Interviewer: The target is a cupin domain-containing protein from Bradyrhizobium: MKILVASALATLLVTTASAQDSPFRKELKRGDLTGTNMEIITSTSEIKPGETSTRHIHHGDESYYFLEGGTIELPDGKQVPIPTGSVGLNARDVPHGAYKVVGDKTIKLLTVHIVDKGKPLYDTPPK

The starting design is a 64-residue minibinder: MSEEEMVNAFIDFVKGQRENYKKMPPKAREEDIENAEKRLEEEKKKGDKNGVRFFEALLDVMKS

Here is the predicted structure of the unmutated complex.
Amino acid sequence: MKILVASALATLLVTTASAQDSPFRKELKRGDLTGTNMEIITSTSEIKPGETSTRHIHHGDESYYFLEGGTIELPDGKQVPIPTGSVGLNARDVPHGAYKVVGDKTIKLLTVHIVDKGKPLYDTPPK
Amino acid sequence: MSEEEMVNAFIDFVKGQRENYKKMPPKAREEDIENAEKRLEEEKKKGDKNGVRFFEALLDVMKS
Repeated sequence: MKILVASALATLLVTTASAQDSPFRKELKRGDLTGTNMEIITSTSEIKPGETSTRHIHHGDESYYFLEGGTIELPDGKQVPIPTGSVGLNARDVPHGAYKVVGDKTIKLLTVHIVDKGKPLYDTPPK
Repeated sequence: MSEEEMVNAFIDFVKGQRENYKKMPPKAREEDIENAEKRLEEEKKKGDKNGVRFFEALLDVMKS
């Protein structure tokens, strides 16, 4: 328990320095989620062939829609074709996003995050 | 997240996209099927049970 608290503080410091924003994300709109201490954030992301999305979590839920599909390569080398129009959810604190875009198509996402105010949007998952 | 949990999550994801896979251009879909069949055979030779499960699910979705 004591080590986990120290690791969380160190993780927050490192994450804040490196994960304030994804290099691929363009924020379009942000506002308070009515009746809560959370915020709702709409963004697009564009990830070109050869670029890698890193493993991360969010302090809330994320809904995503593939505006343009493509093929991703997982860390173990498995390639997954992702059709345009694909959708999904990343729940609070569930690690995701570890993949490389491959092939010749840029992947484009529309994302909606509903997350805790005052925390970094991207954070480091537990080992 | 364990490898098994990650593979399960991706299987659930591809199953959720069944209608989108049907809408793919036929040539692209056929090429992706051919590639997945090659990968499935490779995973079987390696004895990678999670890889076999993944590509079987992906092929089931793409061929439906």

How does it sit?

Designer: Its three helices meet a patch of target strands and a connecting loop. On helix 1, F10 rests on target L74, and F13 against target Y64, I82 and S86. Binder Q17, N20 and Y21 hydrogen-bond to the target backbone at V87, G85 and P81, respectively. Helices 2 and 3 cover the target from K78 to P81. All structures and binding effects here are predictions, as none of these binders has been made or tested. This design is our initial baseline.

Interviewer: What happens with F13→Y, Q17→K, N20→P and F55→L?

Designer: The modelled interface deteriorates sharply, with no reliable placement of the binder. Two side chains that bond to the target backbone are replaced, and the aromatic contacts at 13 and 55 are altered. Proline may also disrupt helix 1, but the effects cannot be separated.

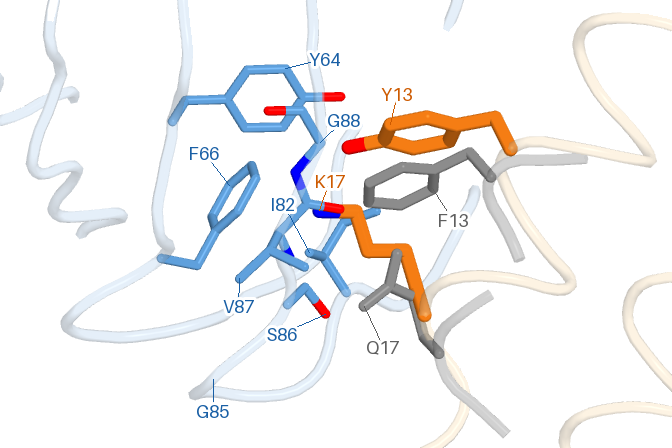
F13→Y and Q17→K on the baseline pose near target Y64, I82, S86 and V87, with old side chains gray, new ones orange and target residues blue. Dashes in these pictures mark polar contacts in a single prediction; the discussion ignores those that don't recur across predictions.

Interviewer: And V14→A alone?

Designer: It is computed to be strongly unfavorable. V14 only grazes target V80, so its contacts do not explain why the pose becomes uncertain. Perhaps valine supports helix 1 within the binder's own fold.

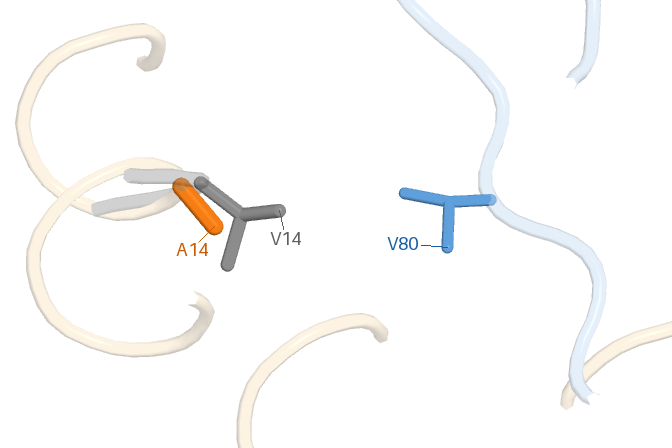
V14→A beside target V80, overlaid on the baseline pose.

Interviewer: How about Y21→S, E43→D, L58→F and M62→L?

Designer: This mutant is computed to be very unfavorable and has no dependable pose. Y21 lies against target P81 and P83, and serine is probably too short to keep that packing or the backbone bond. Binder L58 and, marginally, M62 also meet target P81, so several contacts around one proline change together.

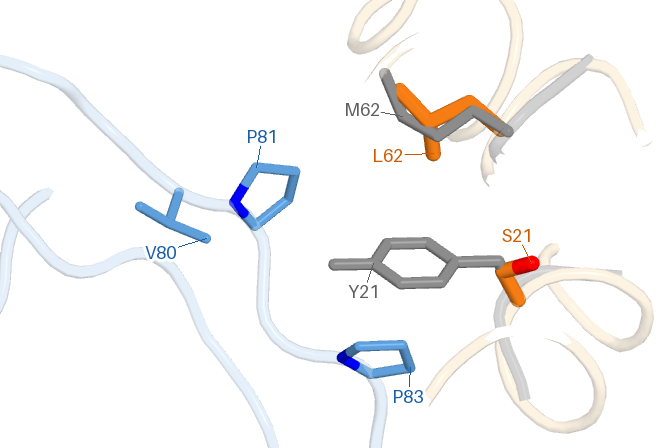
Y21→S and M62→L on the baseline pose, with target V80, P81 and P83.

Interviewer: What do Q17→G, Y21→K, R39→L and F54→V give?

Designer: A large deterioration of the modelled interface, leaving the pose unresolved. Glycine removes the side chain that reaches target V87, lysine replaces the ring over the target's prolines, and valine offers less surface to target K78 and V80. Any of these could contribute.

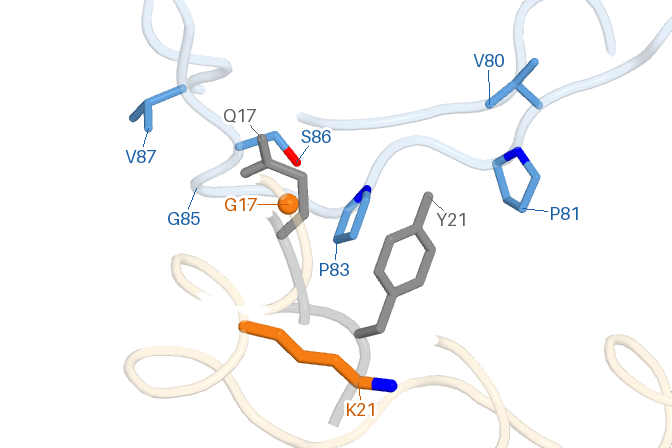
Q17→G and Y21→K near target P81, P83 and V87, in the baseline pose.

Interviewer: Take F13→I, N20→Y, R39→T and G51→E.

Designer: Together they are computed to be highly unfavorable, and no clear pose emerges. N20 fits against target P83 and G85, where tyrosine may be too bulky to reproduce the amide's hydrogen bond. The binder also gives up its ring beside target Y64, so the cause is ambiguous.

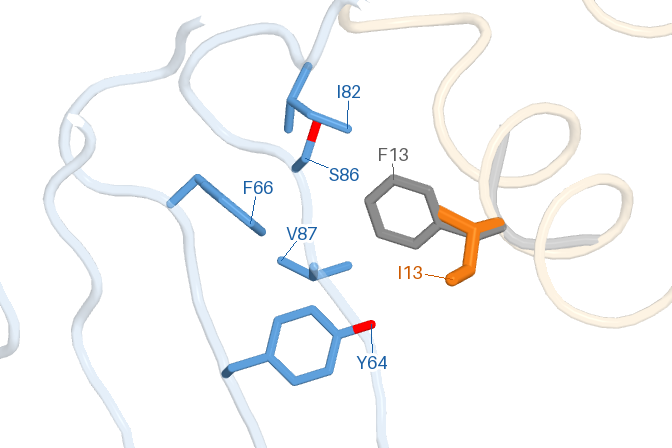
F13→I overlaid on the baseline pose beside target Y64, I82 and S86.

Interviewer: What about G51→Y by itself?

Designer: The modelled interface deteriorates severely, and the placement becomes unreliable. G51, on helix 3, just brushes target K78. Since glycine has no side chain, I infer that it allows a close approach, to the target or within the binder, that a large ring obstructs.

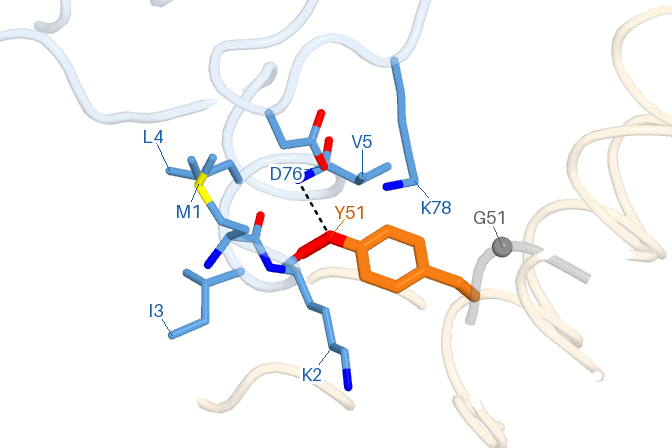
G51→Y with target D76, K78 and the target's N-terminal residues.

Interviewer: Suppose the substitutions are Q17→T, R39→I, E43→Q and L58→F.

Designer: That set is computed to be strongly unfavorable, without a trustworthy pose. Threonine may fall short of the target V87 backbone, and phenylalanine may crowd target P81. The two helix 2 residues, R39 and E43, have only slight contacts to lose.

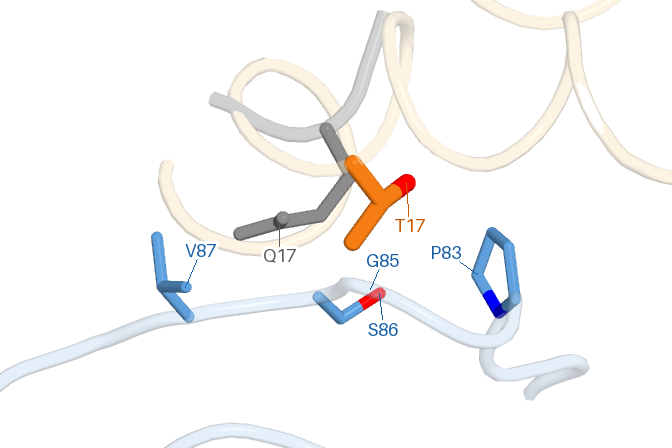
Q17→T on the baseline pose near target S86 and V87.

Interviewer: How do F10→Y, N20→K, G51→I and F54→I fare?

Designer: The modelled interface deteriorates greatly, and the new contacts cannot be read. Lysine replaces the short amide bonded to target G85, position 51 gains bulk, and both side chains facing target L74 and V80 change. No single cause is isolated.

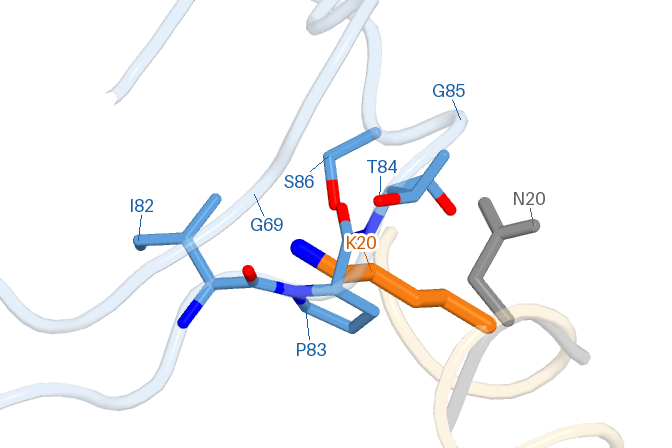
N20→K beside target P83, T84 and G85, using the baseline pose.

Interviewer: And F13→W, Y21→R, F55→W and M62→L?

Designer: The combination is computed to be very unfavorable, with no settled pose. It enlarges the rings facing target Y64 and K78, while putting a flexible, charged side chain where tyrosine covers two target prolines. That says little about any one substitution.

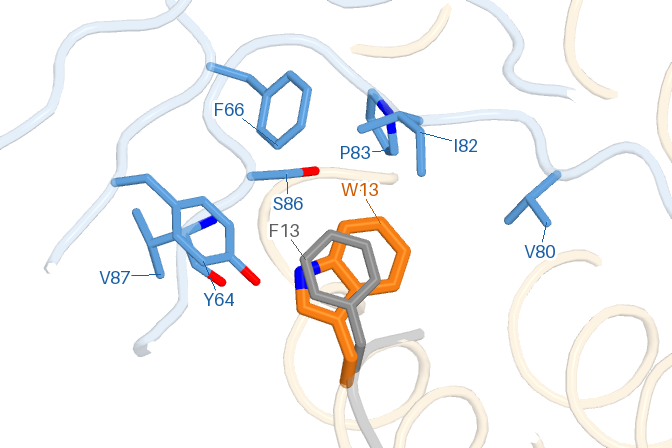
F13→W placed on the baseline pose among target Y64, I82, S86 and V87.

Interviewer: What comes of Q17→G, N20→M, R39→L and F54→V?

Designer: Here the modelled interface deteriorates heavily, leaving the binder's position in doubt. Neither glycine nor methionine can reproduce the amide bonds to target V87 and G85. That is a plausible cause, although reduced packing at binder position 54 may also matter.

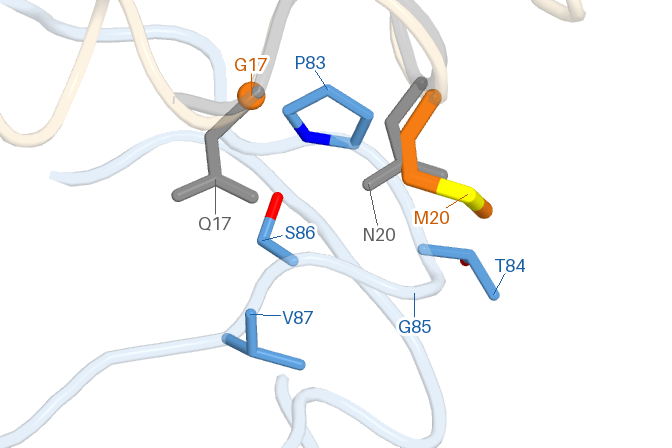
N20→M and Q17→G on the baseline pose, along target P83 to V87.

Interviewer: Consider F10→Y, Q17→E, R39→K and M62→Y.

Designer: They are computed to be strongly unfavorable, and yield no credible pose. Glutamate has nearly glutamine's shape but cannot donate a hydrogen bond, which may matter at the target V87 backbone. The new tyrosines, at positions facing target L74 and P81, could also interfere.

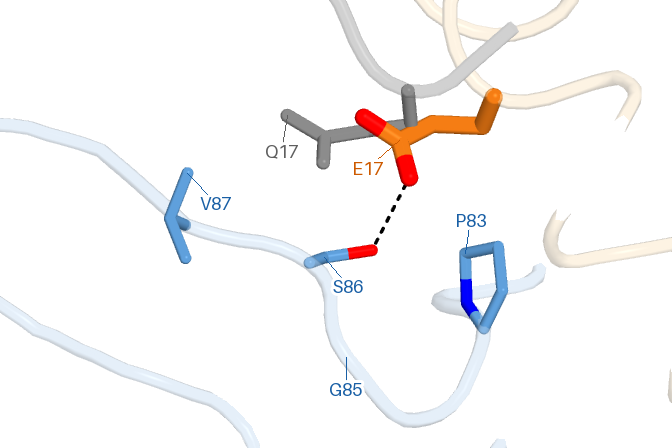
Q17→E with target G85, S86 and V87.

Interviewer: What is the result of F13→L, D32→H, R39→Q and L58→Q?

Designer: The modelled interface deteriorates by a wide margin, with the pose undetermined. Binder D32 and L58 both lean on target P81, and F13 covers target Y64 and I82. Disturbing both patches may be too much, though the individual effects are hidden.

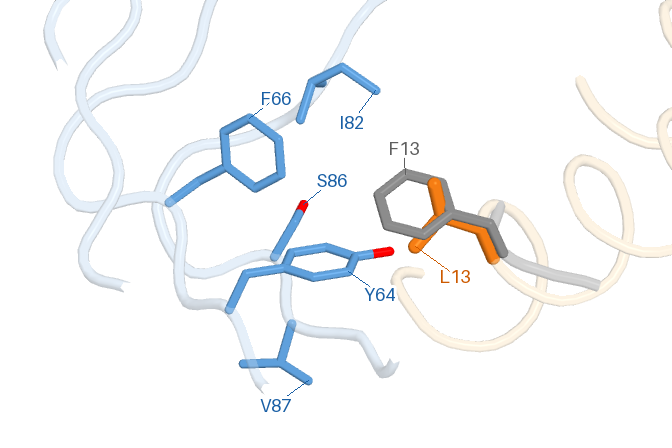
F13→L with target Y64, I82 and S86.

Interviewer: And E3→G, N20→M, D32→N and F55→M?

Designer: This mutant is computed to be highly unfavorable and lacks a reliable placement. Removing E3 should ease repulsion from target D76. Any such benefit seems outweighed, perhaps by losing the amide at target G85 or the ring against target K78.

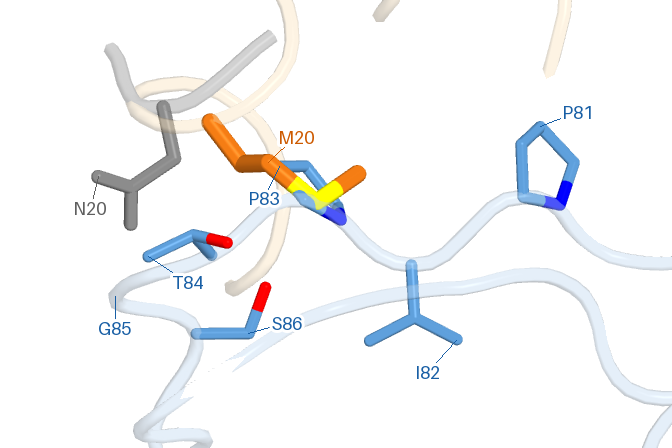
N20→M superimposed on the baseline pose near target P83 and G85.

Interviewer: What does R39→K do alone?

Designer: The modelled interface is essentially unchanged in quality, so the starting design remains the baseline. Arginine on helix 2 only skims target Q79, and lysine finds no consistent partner. Binder F54 picks up contact with target L74, without a clear benefit.

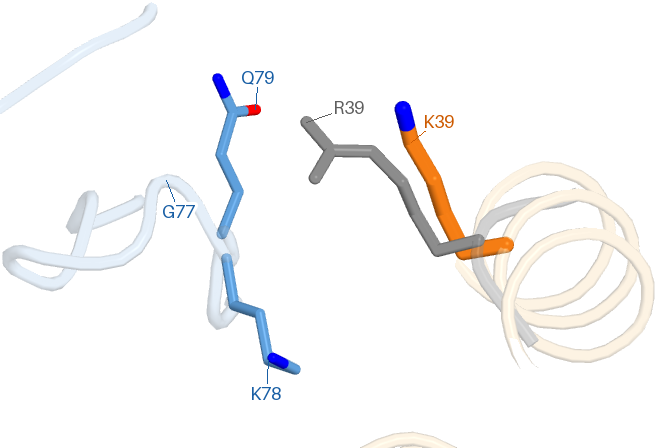
R39→K near target G77, K78 and Q79.

Interviewer: And R39→Q alone?

Designer: The modelled interface improves greatly, and this mutant becomes the baseline. Glutamine lies against target Q79 and hydrogen-bonds to its backbone, turning a marginal contact into a specific one. A shorter, neutral amide seems to suit this strand better than either positive side chain. Elsewhere, binder E3 is no longer close to target D76, and L58 loses its contact with target P81. The same substitution appears earlier with F13→L, D32→H and L58→Q, which suggests those companions account for that loss.

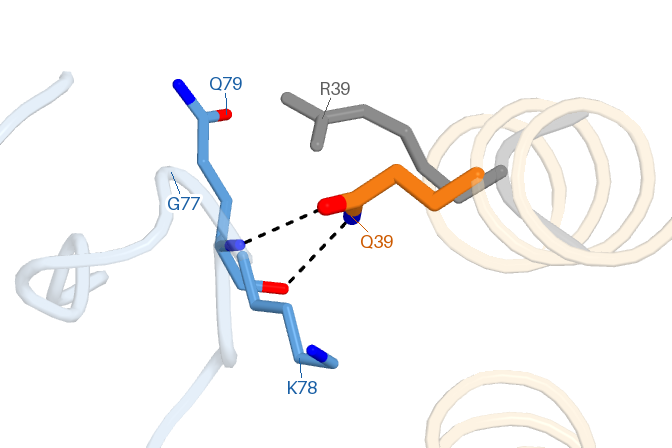
R39→Q near target G77, K78 and Q79.

Interviewer: From there, what about F10→M, F13→W, N35→R and E43→T?

Designer: They are computed to be favorable, and all four join Q39 in the new baseline. Just before the change, F13 contacts target Y64 and I82. Tryptophan nestles against target I82 and S86 and makes hydrogen bonds with target Y64 and the V87 backbone. Position 10 trades packing against target V80 for a light touch on target L74. Position 35 swaps a hydrogen bond to target Q79 for packing, position 43 stays marginal, and L58 regains target P81. Tryptophan's large ring with a polar NH is a plausible source of the gain, but it is never isolated, and it does not rescue the earlier mutant containing Y21→R.

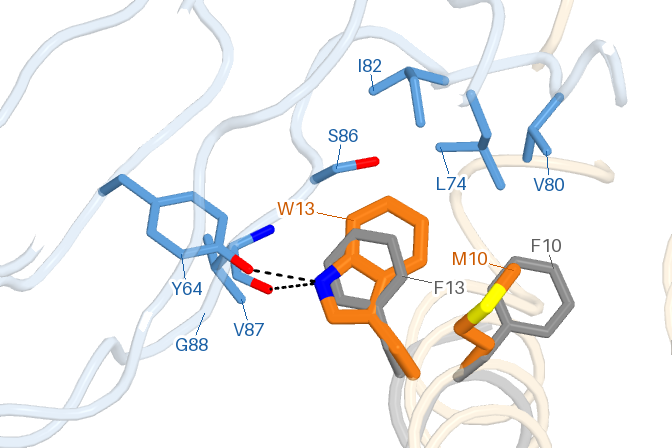
F13→W and F10→M with target Y64, L74, V80, I82, S86 and V87.

Interviewer: How does Q17→Y compare with that baseline?

Designer: It is computed to be strongly unfavorable. Tyrosine rests on target P83 and S86, but the backbone bond to target V87 disappears and the binder shifts. W13 loses both its own bond to target V87 and its contact with target S86, while N20 loses its bond to target G85. Glutamine therefore appears to keep its helix 1 neighbors aligned.

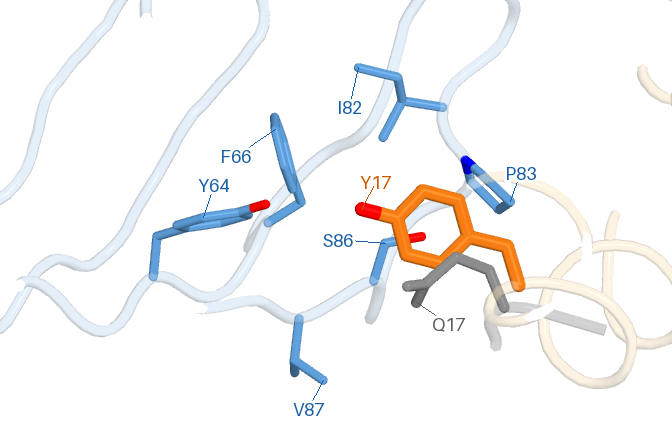
Q17→Y with target P83, S86 and V87.

Interviewer: What happens with W13→M, Q17→L, N20→L and F55→Q?

Designer: The modelled interface deteriorates drastically, with no convincing pose. Three hydrogen-bonding side chains on helix 1 become nonpolar, and the ring against target K78 goes. Hydrophobic surface probably cannot stand in for those polar contacts.

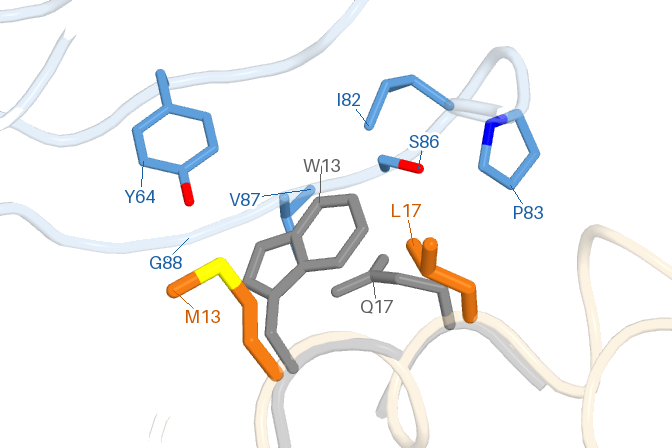
W13→M and Q17→L on the baseline pose beside target Y64, S86 and V87.

Interviewer: And M10→F, W13→F, N20→Y and E31→K?

Designer: That mutant is computed to be very unfavorable, and its pose is uncertain. Both phenylalanines are accommodated in earlier baselines, and E31 has no regular target partner. Suspicion falls on replacing the N20 bond to target G85, though losing the W13 bonds may add to it.

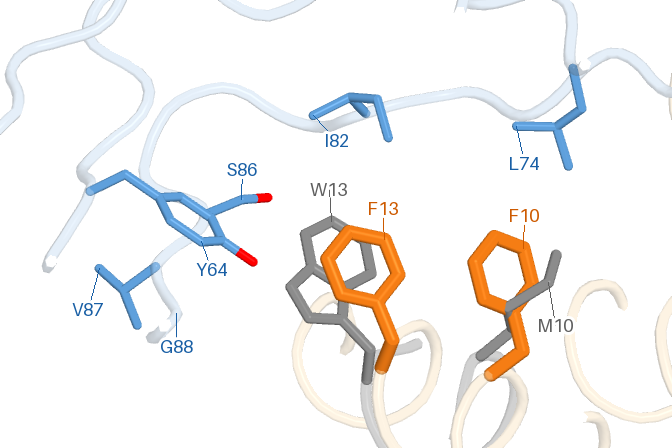
W13→F and M10→F overlaid on the baseline pose near target Y64, L74 and I82.

Interviewer: Which design is best overall?

Designer: The one carrying F10→M, F13→W, N35→R, R39→Q and E43→T. Its modelled interface is confidently placed and greatly improved over the start. Its sequence is: MSEEEMVNAMIDWVKGQRENYKKMPPKAREEDIERAEKQLEETKKKGDKNGVRFFEALLDVMKS

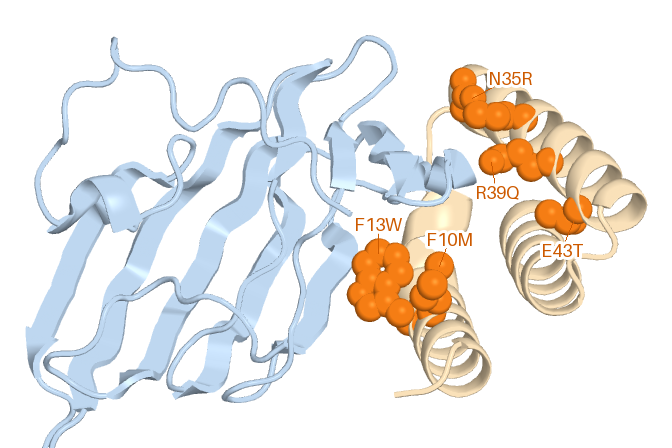
The whole final complex, with the target pale blue, the binder pale orange and side chains that differ from the start as orange spheres.

Interviewer: So what does this target want from a binder?

Designer: The predictions favor side chains that hydrogen-bond to its exposed backbone: binder Q39 to target Q79, Y21 to target P81, N20 to target G85, and both Q17 and W13 to target V87. Single substitutions make the clearest case for glutamine at 17 and 39. The case for a short amide at 20 and hydrogen-bonding aromatics at 13 and 21 rests on contacts and combined mutants.

Around those bonds, the model favors close, largely nonpolar packing, with binder F54 on target V80, F55 on target K78, M24 on target P83, and L58 and D32 on target P81. Binder R35 lies along target Q79, and D48 forms a salt bridge with target K78.

The predictions argue against trading the amides at 17 and 20 for bulky or nonpolar groups, shrinking V14 to alanine, or putting a large side chain at G51. Those last two positions suggest that a residue can matter greatly while hardly meeting the target.